The starting design is a 76-residue, three-helix minibinder set against a DUF3127 domain-containing protein from Bacteroidota.

Target sequence: MEIRGTLIEKLPQFKGSGARGEWVKQEFILEIRESSYPRKVCMSVFGEEKVRELEGFSEGDTLKASVNIESREYNGRWYTEVRAWRLEKESAGTAVPEDAPVPASLTIPDQDEGADDLPF

Starting binder sequence: SVELFRAYFVPFMSFVLDTPYGGKDGATRREIRVMRRLLRRAKRAFRRLSKKERRRYRRSLDIHTAAFAEIVRRAQ

Co-folded model of the target and the binder:
Amino acid sequence: MEIRGTLIEKLPQFKGSGARGEWVKQEFILEIRESSYPRKVCMSVFGEEKVRELEGFSEGDTLKASVNIESREYNGRWYTEVRAWRLEKESAGTAVPEDAPVPASLTIPDQDEGADDLPF
Amino acid sequence: SVELFRAYFVPFMSFVLDTPYGGKDGATRREIRVMRRLLRRAKRAFRRLSKKERRRYRRSLDIHTAAFAEIVRRAQ
């Protein structure tokens, strides 16, 4: 499954050691402009090679991500992870666009800003 | 602080990422206790973060908490 959009933010990296050796994971936000208003998707990459590839992109770059999507249920809620296993920079005919004005509801951060500041 | 949150959350992530969902090598009761303690401490530190910081870490916390809940369910 492929998703095309503009890189608008890189989130903090996590690095650690497990039983299978060192790991690294990084999330990022892609903005998709396939309709009259933009949508945002949080994605992740896993592994040193893919995190290094993400480090090579700048905010404002247009990219195509090949993704796997999986959801897990917790406390009656479904949490979806969009994991990118391939990133490609797109250069043909795509300029770094200005963010379009959007209704406030379309710029709401992810769901952790619900009724209070606590995750549960 | 962010440093305190990460000090608990990164080892928690390591356990979650090392635990296979469907094999004989599922988490032991001892491993689940360690992960639960780390998660509880990470959540306590998370509540003391600024709103901006919570915004940056909330999704990762939720995703890996859900993965841990699945690990616990399968160990039962």
């Amino acid at each position: 499954m492929e998703i095309r959009g503009t890189l608008i933010e890189k989130l903090p990296q996590f690095k650690g050691s497990g039983a299978r050796g060192e790991w690294v994971k990084q999330e990022f936000i892609l903005e998709i402009r396939e309709s009259s208003y933009p949508r945002k998707v949080c994605m992740s990459v896993f592994g040193e090679e893919k995190v290094r590839e993400l480090e090579g992109f700048s905010e404002g770059d247009t990219l195509k991500a090949s993704v796997n999507i999986e959801s897990r249920e917790y406390n009656g809620r479904w949490y979806t992870e969009v994991r990118a296993w391939r990133l490609e920079k797109e250069s043909a005919g795509t300029a770094v666009p200005e963010d379009a004005p959007v209704p406030a509801s379309l710029t709401i951060p992810d769901q952790d800003e619900g009724a209070d500041d606590l995750p549960f | 602080s962010v440093e305190l949150f990460r000090a608990y959350f990164v080892p928690f992530m390591s356990f979650v990422l090392d635990t296979p969902y469907g094999g004989k090598d599922g988490a032991t009761r001892r491993e689940i206790r360690v992960m639960r303690r780390l998660l509880r401490r990470a959540k306590r530190a998370f509540r003391r973060l600024s709103k901006k910081e919570r915004r940056r870490y909330r999704r990762s916390l939720d995703i890996h908490t859900a993965a841990f809940a699945e690990i616990v369910r399968r160990a039962q």

Binder helix 1 lies across the target's aromatic Phe14, Trp23 and Phe46. Helix 3 runs from target Pro12 past Lys25 and Cys42 to Tyr79 and Tyr74. All structures here, and the effect of every substitution, are computed rather than measured. Substitutions are always in the binder, and the starting design is the first running best.

## Mutant 1: Ser14His

Within the binder, the Ser14His change sharply decreases its predicted affinity for the target. Ser14 sits against target Trp23 and hydrogen-bonds to it and to the target's Ser17 backbone. The mutant cannot be placed reliably, perhaps because an imidazole ring is too large for the space the hydroxyl fills. Serine stays.

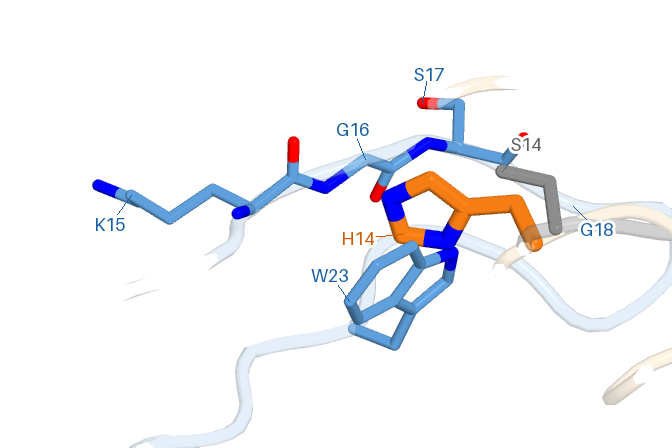
Ser14His laid onto the earlier pose near target Ser17 and Trp23, with the old side chain gray, the new one orange and target residues blue. Here and below, any dashes link polar atoms that lie close in one sampled model; the discussion ignores those that don't recur across predictions.

## Mutant 2: Val34Arg

In this model, Val34Arg appears to leave the binder far better at binding the target. Neither residue makes a lasting target contact from this position in helix 2, so the contacts do not explain the gain. Arginine favors helices more than valine does and may steady the fold. The substitution is carried forward.

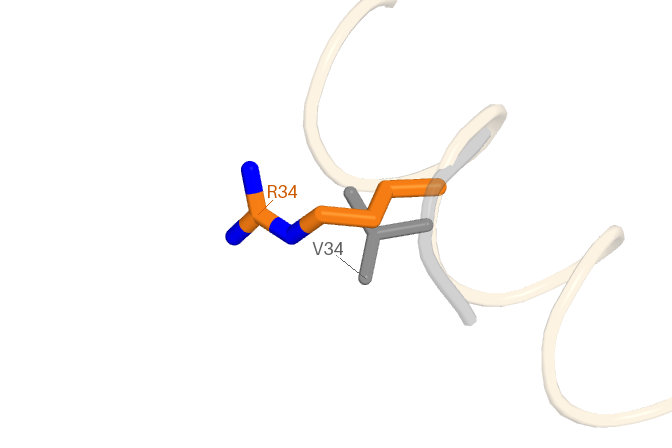
Val34Arg, with no target residue close enough to draw.

## Mutant 3: Phe9Leu and Ala69Asp

With Phe9Leu and Ala69Asp together, predicted binding deteriorates greatly versus the running best. Position 9 in helix 1 still touches target Phe14, and position 69 in helix 3 still touches target Tyr74. Binder Arg59 gains a salt bridge to target Glu27, while binder Arg55 loses its bridge to target Glu9. Removing a ring or placing a charge against tyrosine could be costly, but the effects cannot be separated. Neither substitution is kept.

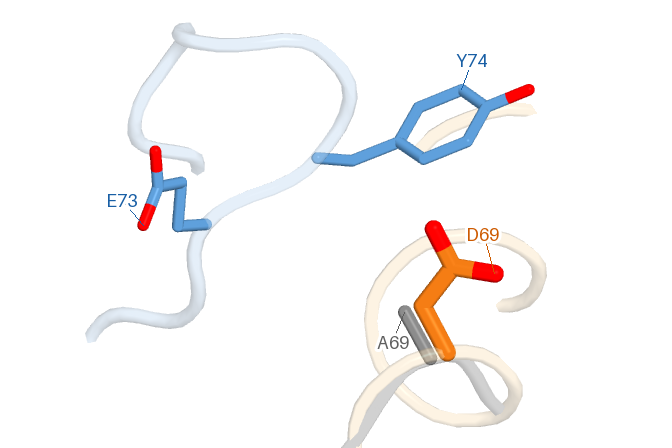
Ala69Asp beside target Glu73 and Tyr74.

## Mutant 4: Leu17Met

Leu17Met is expected to weaken the complex substantially. Like leucine, methionine reaches from helix 1 to target Trp23 and Phe46, but the position's backbone hydrogen bond to target Arg20 disappears. Binder Arg59 again pairs with target Glu27. A flexible, unbranched chain may fit the aromatic patch less snugly. Leucine stays.

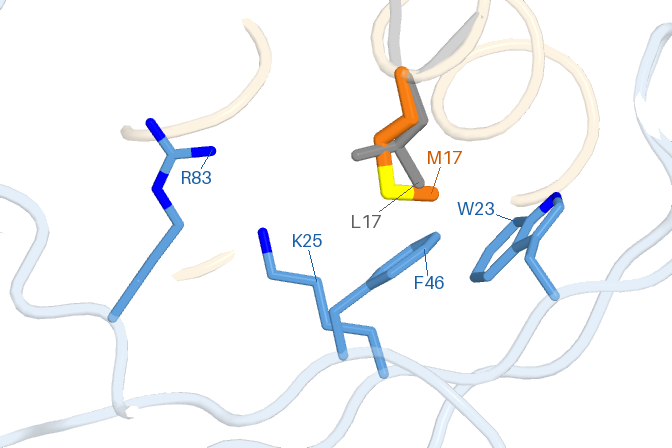
Leu17Met among target Trp23, Lys25, Phe46 and Arg83.

## Mutant 5: Arg56Leu

Arg56Leu is predicted to leave the binder holding the target more tightly. Both side chains rest against target Pro12 from helix 3, and leucine plausibly suits that nonpolar ring better. The bridge from binder Arg59 to target Glu27 also forms, although mutants 3 and 4 show that it does not guarantee a gain. Leu56 joins Arg34 in the running best.

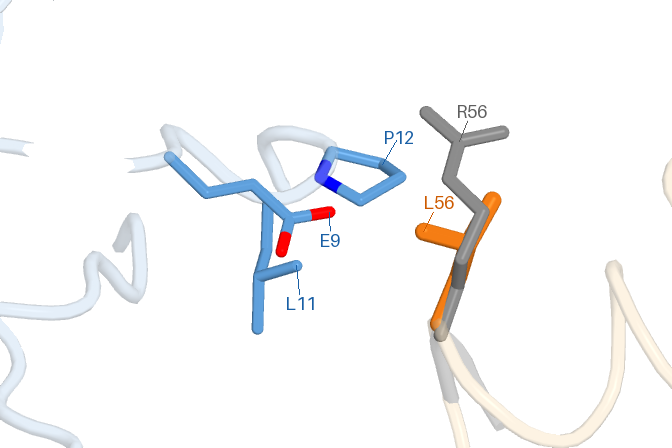
Arg56Leu near target Glu9, Leu11 and Pro12.

## Mutant 6: Leu17Met

Retried with Leu56 present, Leu17Met weakens modelled binding. Contact with target Trp23 and Phe46 persists, while binder Val10 now meets target Trp23 and binder Asp18 meets target Gly18. This time Leu17 has no hydrogen bond to target Arg20 to lose, so side-chain shape is the likelier explanation for both results. Leucine is retained.

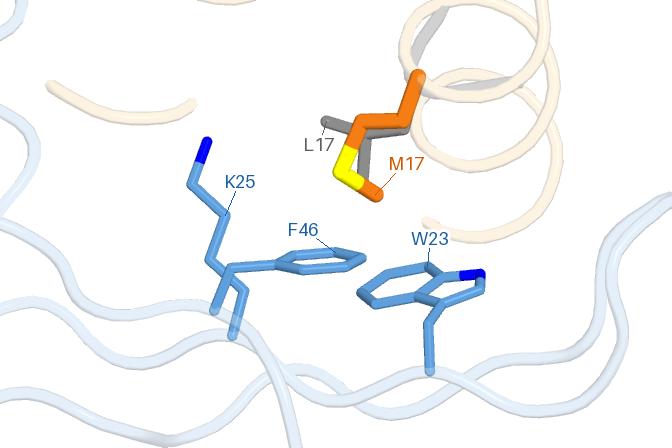
Leu17Met near target Trp23, Lys25 and Phe46, with the old binder laid onto the new pose.

## Mutant 7: Val10Trp

The Val10Trp change greatly decreases the binder's computed affinity for the target. Val10, in helix 1, only grazes target Phe14, Lys15, Gly16 and Trp23, and the tryptophan mutant yields no dependable binding arrangement. Such light contact need not mean spare room: an indole probably crowds the target strand. Valine stays.

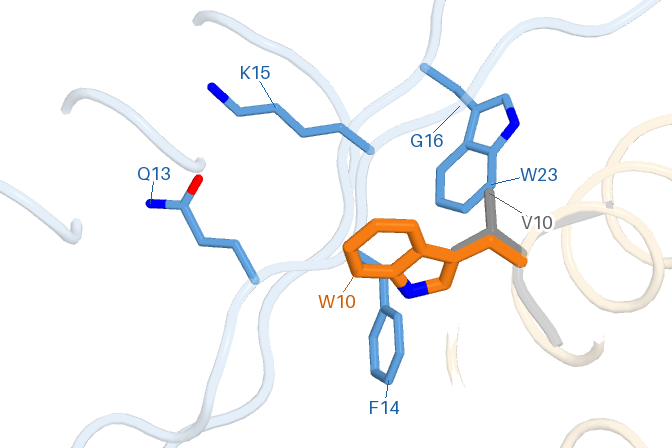
Val10Trp laid onto the earlier pose beside target Gln13 through Gly16 and Trp23.

## Mutant 8: Ser60Lys

In this model, Ser60Lys appears to leave the binder much worse at binding the target. Ser60, in helix 3, tucks against target Phe14, whereas with lysine the binder's placement becomes uncertain. A long, positive side chain may both crowd the site and repel nearby target Lys25. The substitution is dropped.

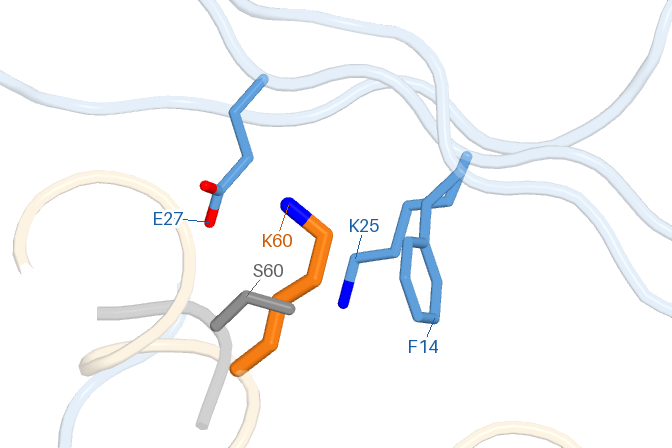
Ser60Lys with target Phe14, Lys25 and Glu27.

## Mutant 9: Leu56Phe

With Leu56Phe, predicted binding deteriorates sharply versus the running best. The ring keeps the contact with target Pro12 and extends to target Leu11, but binder Arg59 loses its bridge to target Glu27. A rigid aromatic may displace helix 3 in a way that leucine and flexible arginine do not. Leu56 remains.

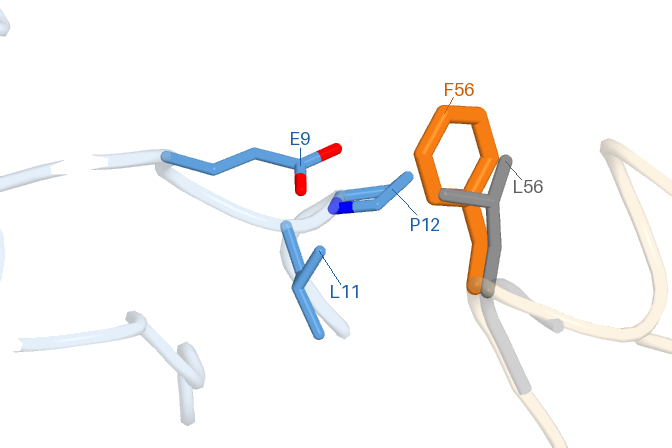
Leu56Phe beside target Glu9, Leu11 and Pro12.

## Mutant 10: Arg59His and Asp62Leu

Together, Arg59His and Asp62Leu, both in helix 3, are expected to strengthen the complex. Arg59 bridges to target Glu27, touches target Cys42 and hydrogen-bonds to the target's Thr80 backbone. His59 keeps the Cys42 contact, gives up Thr80, and lies against Glu27 with a hydrogen bond in place of the bridge.

Leu62 retains aspartate's contact with target Tyr79 and adds Leu118, Pro119 and Phe120 in the target's tail. Binder Leu61 also meets target Leu118. Either the compact polar fit or the added hydrophobic contact could help, and this mutant alone cannot distinguish them. Both substitutions are carried forward.

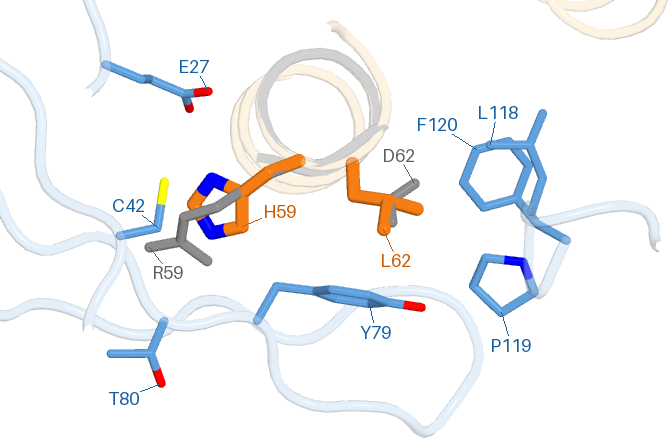
Arg59His and Asp62Leu near target Glu27, Cys42, Tyr79 and Leu118 through Phe120, with the old binder laid onto the new pose.

## Mutant 11: Phe9Met

Phe9Met is predicted to leave the binder holding the target about as tightly. Methionine preserves the contact with target Phe14, although binder Ser60 loses its own contact with that ring. Position 9 apparently need not be aromatic. With no gain, Phe9 stays.

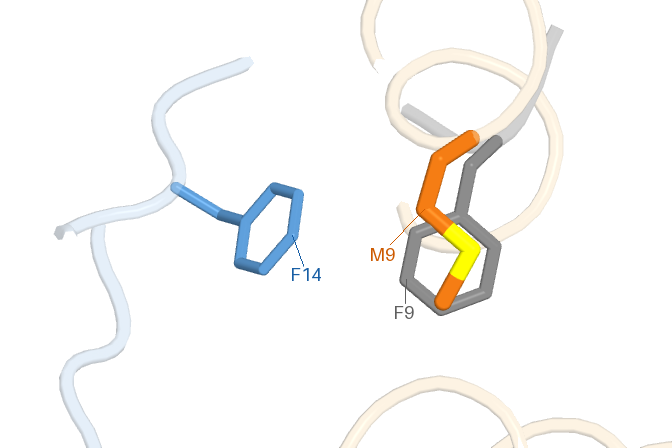
Phe9Met beside target Phe14.

## Mutant 12: Arg6Lys

Arg6Lys has essentially no effect on modelled binding. Arg6, in helix 1, hydrogen-bonds to the target's Gln13 backbone and leans on target Phe14, while lysine merely brushes Gln13. Binder Arg54 gains a salt bridge to target Asp112 and contact with target Asp117. Either the Arg6 contacts matter little or these gains offset them. Arg6 is kept.

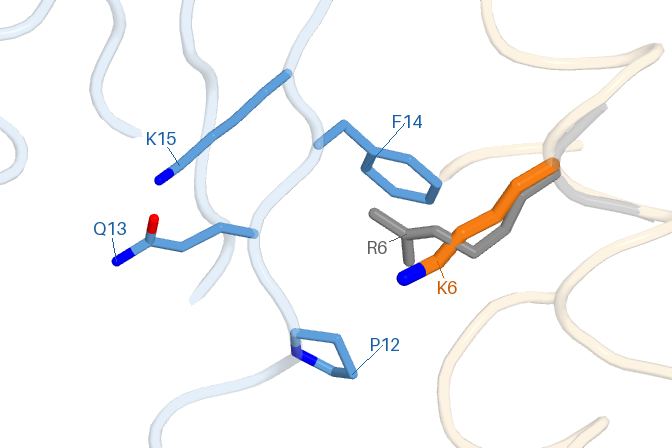
Arg6Lys along target Pro12, Gln13, Phe14 and Lys15.

## Mutant 13: Asp18Ser

Within the binder, the Asp18Ser change leaves predicted affinity about the same. Asp18, in helix 1, touches target Ala19, hydrogen-bonds to that residue's backbone, and bonds through its own backbone to target Arg20. Serine simply rests against Arg20, suggesting that these loop hydrogen bonds add little, perhaps because water competes for them. Asp18 stays.

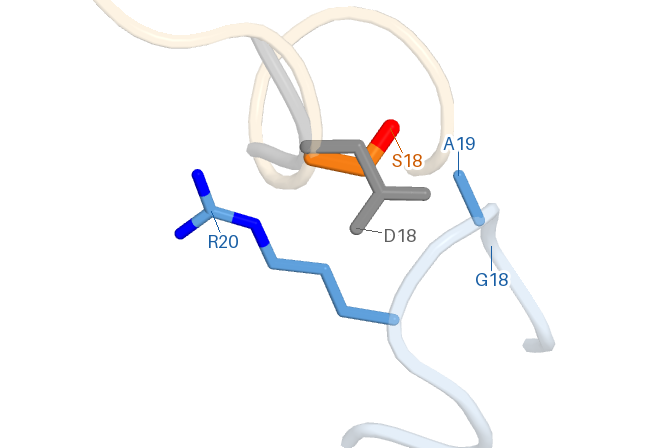
Asp18Ser beside target Gly18, Ala19 and Arg20.

## Mutant 14: Leu62Asp

In this model, the reversion Leu62Asp appears to leave the binder no better or worse at binding. Aspartate keeps target Tyr79 but releases the tail, and binder Lys43, Phe46 and Leu61 lose target Leu118. New hydrogen bonds join binder Lys43 to target Tyr74 and the binder's Ser60 backbone to target Glu27. Since His59 is still present, it probably accounts for most of the gain in mutant 10. The running best keeps Leu62.

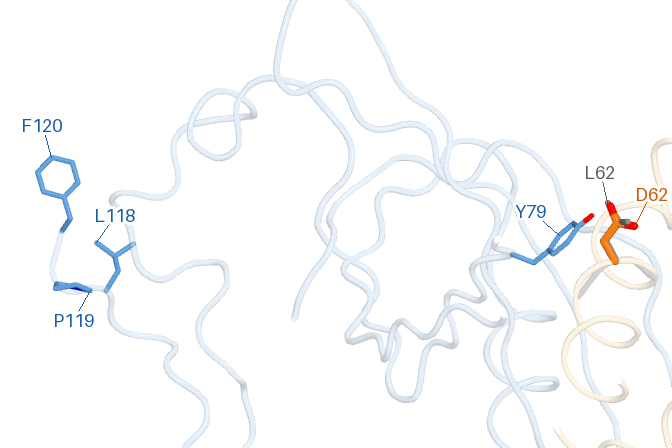
Leu62Asp with target Tyr79, Leu118, Pro119 and Phe120.

## Mutant 15: Arg54Lys

With Arg54Lys, predicted binding holds roughly steady versus the running best. The salt bridge from this helix 3 position to target Asp117 fades to a glancing contact, while binder Lys51 gains a bridge to target Asp110. The acidic tail seems to offer interchangeable partners. Arg54 remains.

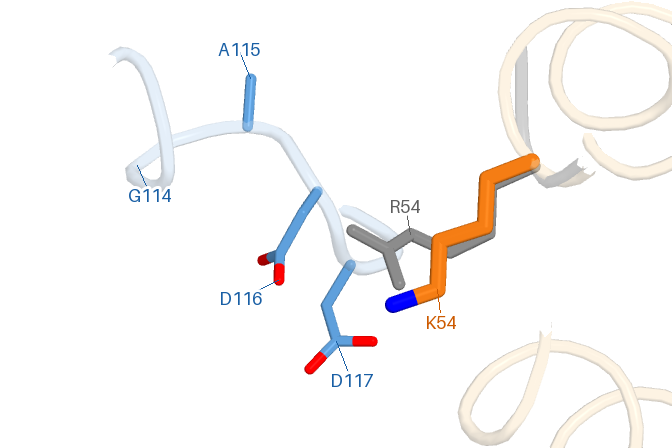
Arg54Lys near target Gly114 through Asp117.

## Mutant 16: Arg54Asn

Arg54Asn is expected to leave the strength of the complex about unchanged. Neutral asparagine loses the bridge to target Asp117 and finds no consistent partner. Binder Ser60 gains hydrogen bonds to target Lys25 and Glu27, while binder His64 no longer nestles against Lys25. The charge at position 54 looks dispensable, but the running best stays as it is.

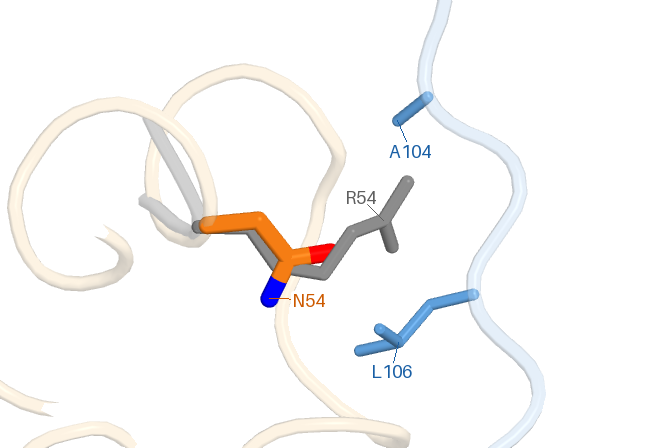
Arg54Asn with target Ala104 and Leu106, the old binder laid onto the new pose.

## Mutant 17: Ser14Leu

Ser14Leu is predicted to leave the binder holding the target far less tightly. Leucine still touches target Trp23 but loses serine's hydrogen bonds to it and to the target's Ser17 backbone. Binder Arg6, Asp18 and His64 lose close packing with target Phe14, Ala19 and Lys25, respectively, though binder Ser60 gains hydrogen bonds to target Lys25 and Glu27. Taken with Ser14His, this suggests a site suited to a small polar side chain. Serine stays.

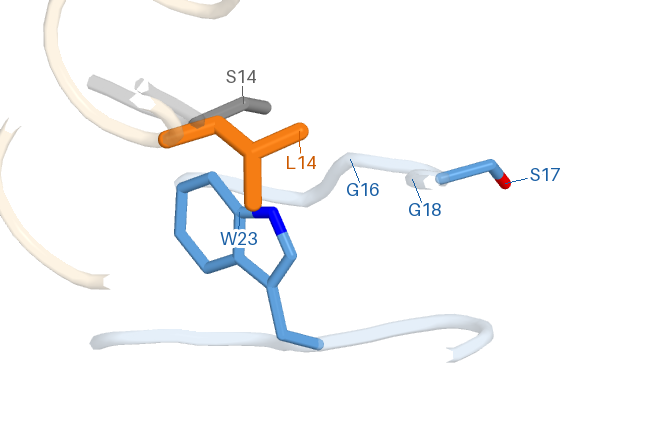
Ser14Leu beside target Gly16, Ser17, Gly18 and Trp23.

## Final design

The overall best is mutant 10, carrying Val34Arg, Arg56Leu, Arg59His and Asp62Leu. Its interface is modelled with confidence, and its predicted binding is far better than that of the starting design.

Final binder sequence: SVELFRAYFVPFMSFVLDTPYGGKDGATRREIRRMRRLLRRAKRAFRRLSKKERRLYRHSLLIHTAAFAEIVRRAQ

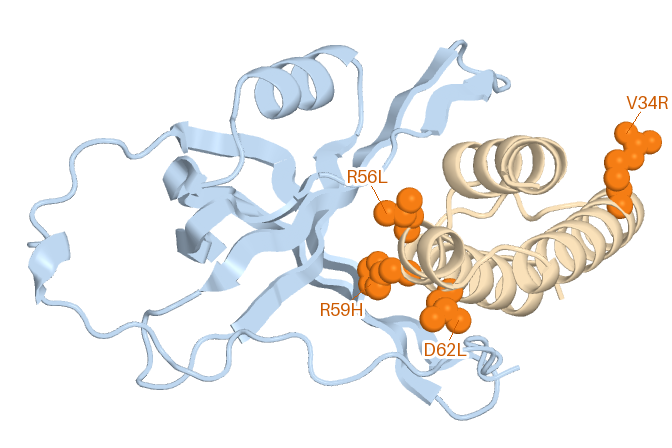
The final complex, with the target pale blue, the binder pale orange and side chains that differ from the start as orange spheres.

## What the target wants

The predictions favor a binder whose helix 1 covers target Phe14, Trp23 and Phe46 with hydrophobic side chains: phenylalanine or methionine at position 9, the unvaried Met13, and leucine rather than methionine at 17. Beside them, they favor a small, hydrogen-bonding serine at binder position 14.

On helix 3, they favor leucine at 56 against target Pro12 and, by inference, histidine at 59 against target Glu27 and Cys42. Away from the interface, arginine is strongly preferred to valine at binder position 34. Binder positions 6, 18, 54 and 62 tolerate the substitutions tried, and contacts with the target's tail appear to add little.

The predictions argue against bulky replacements at binder positions 10 and 14, lysine at 60, phenylalanine at 56, and the pairing of Leu9 with Asp69. Along these target strands, a closely fitting side chain appears to count for more than a larger one.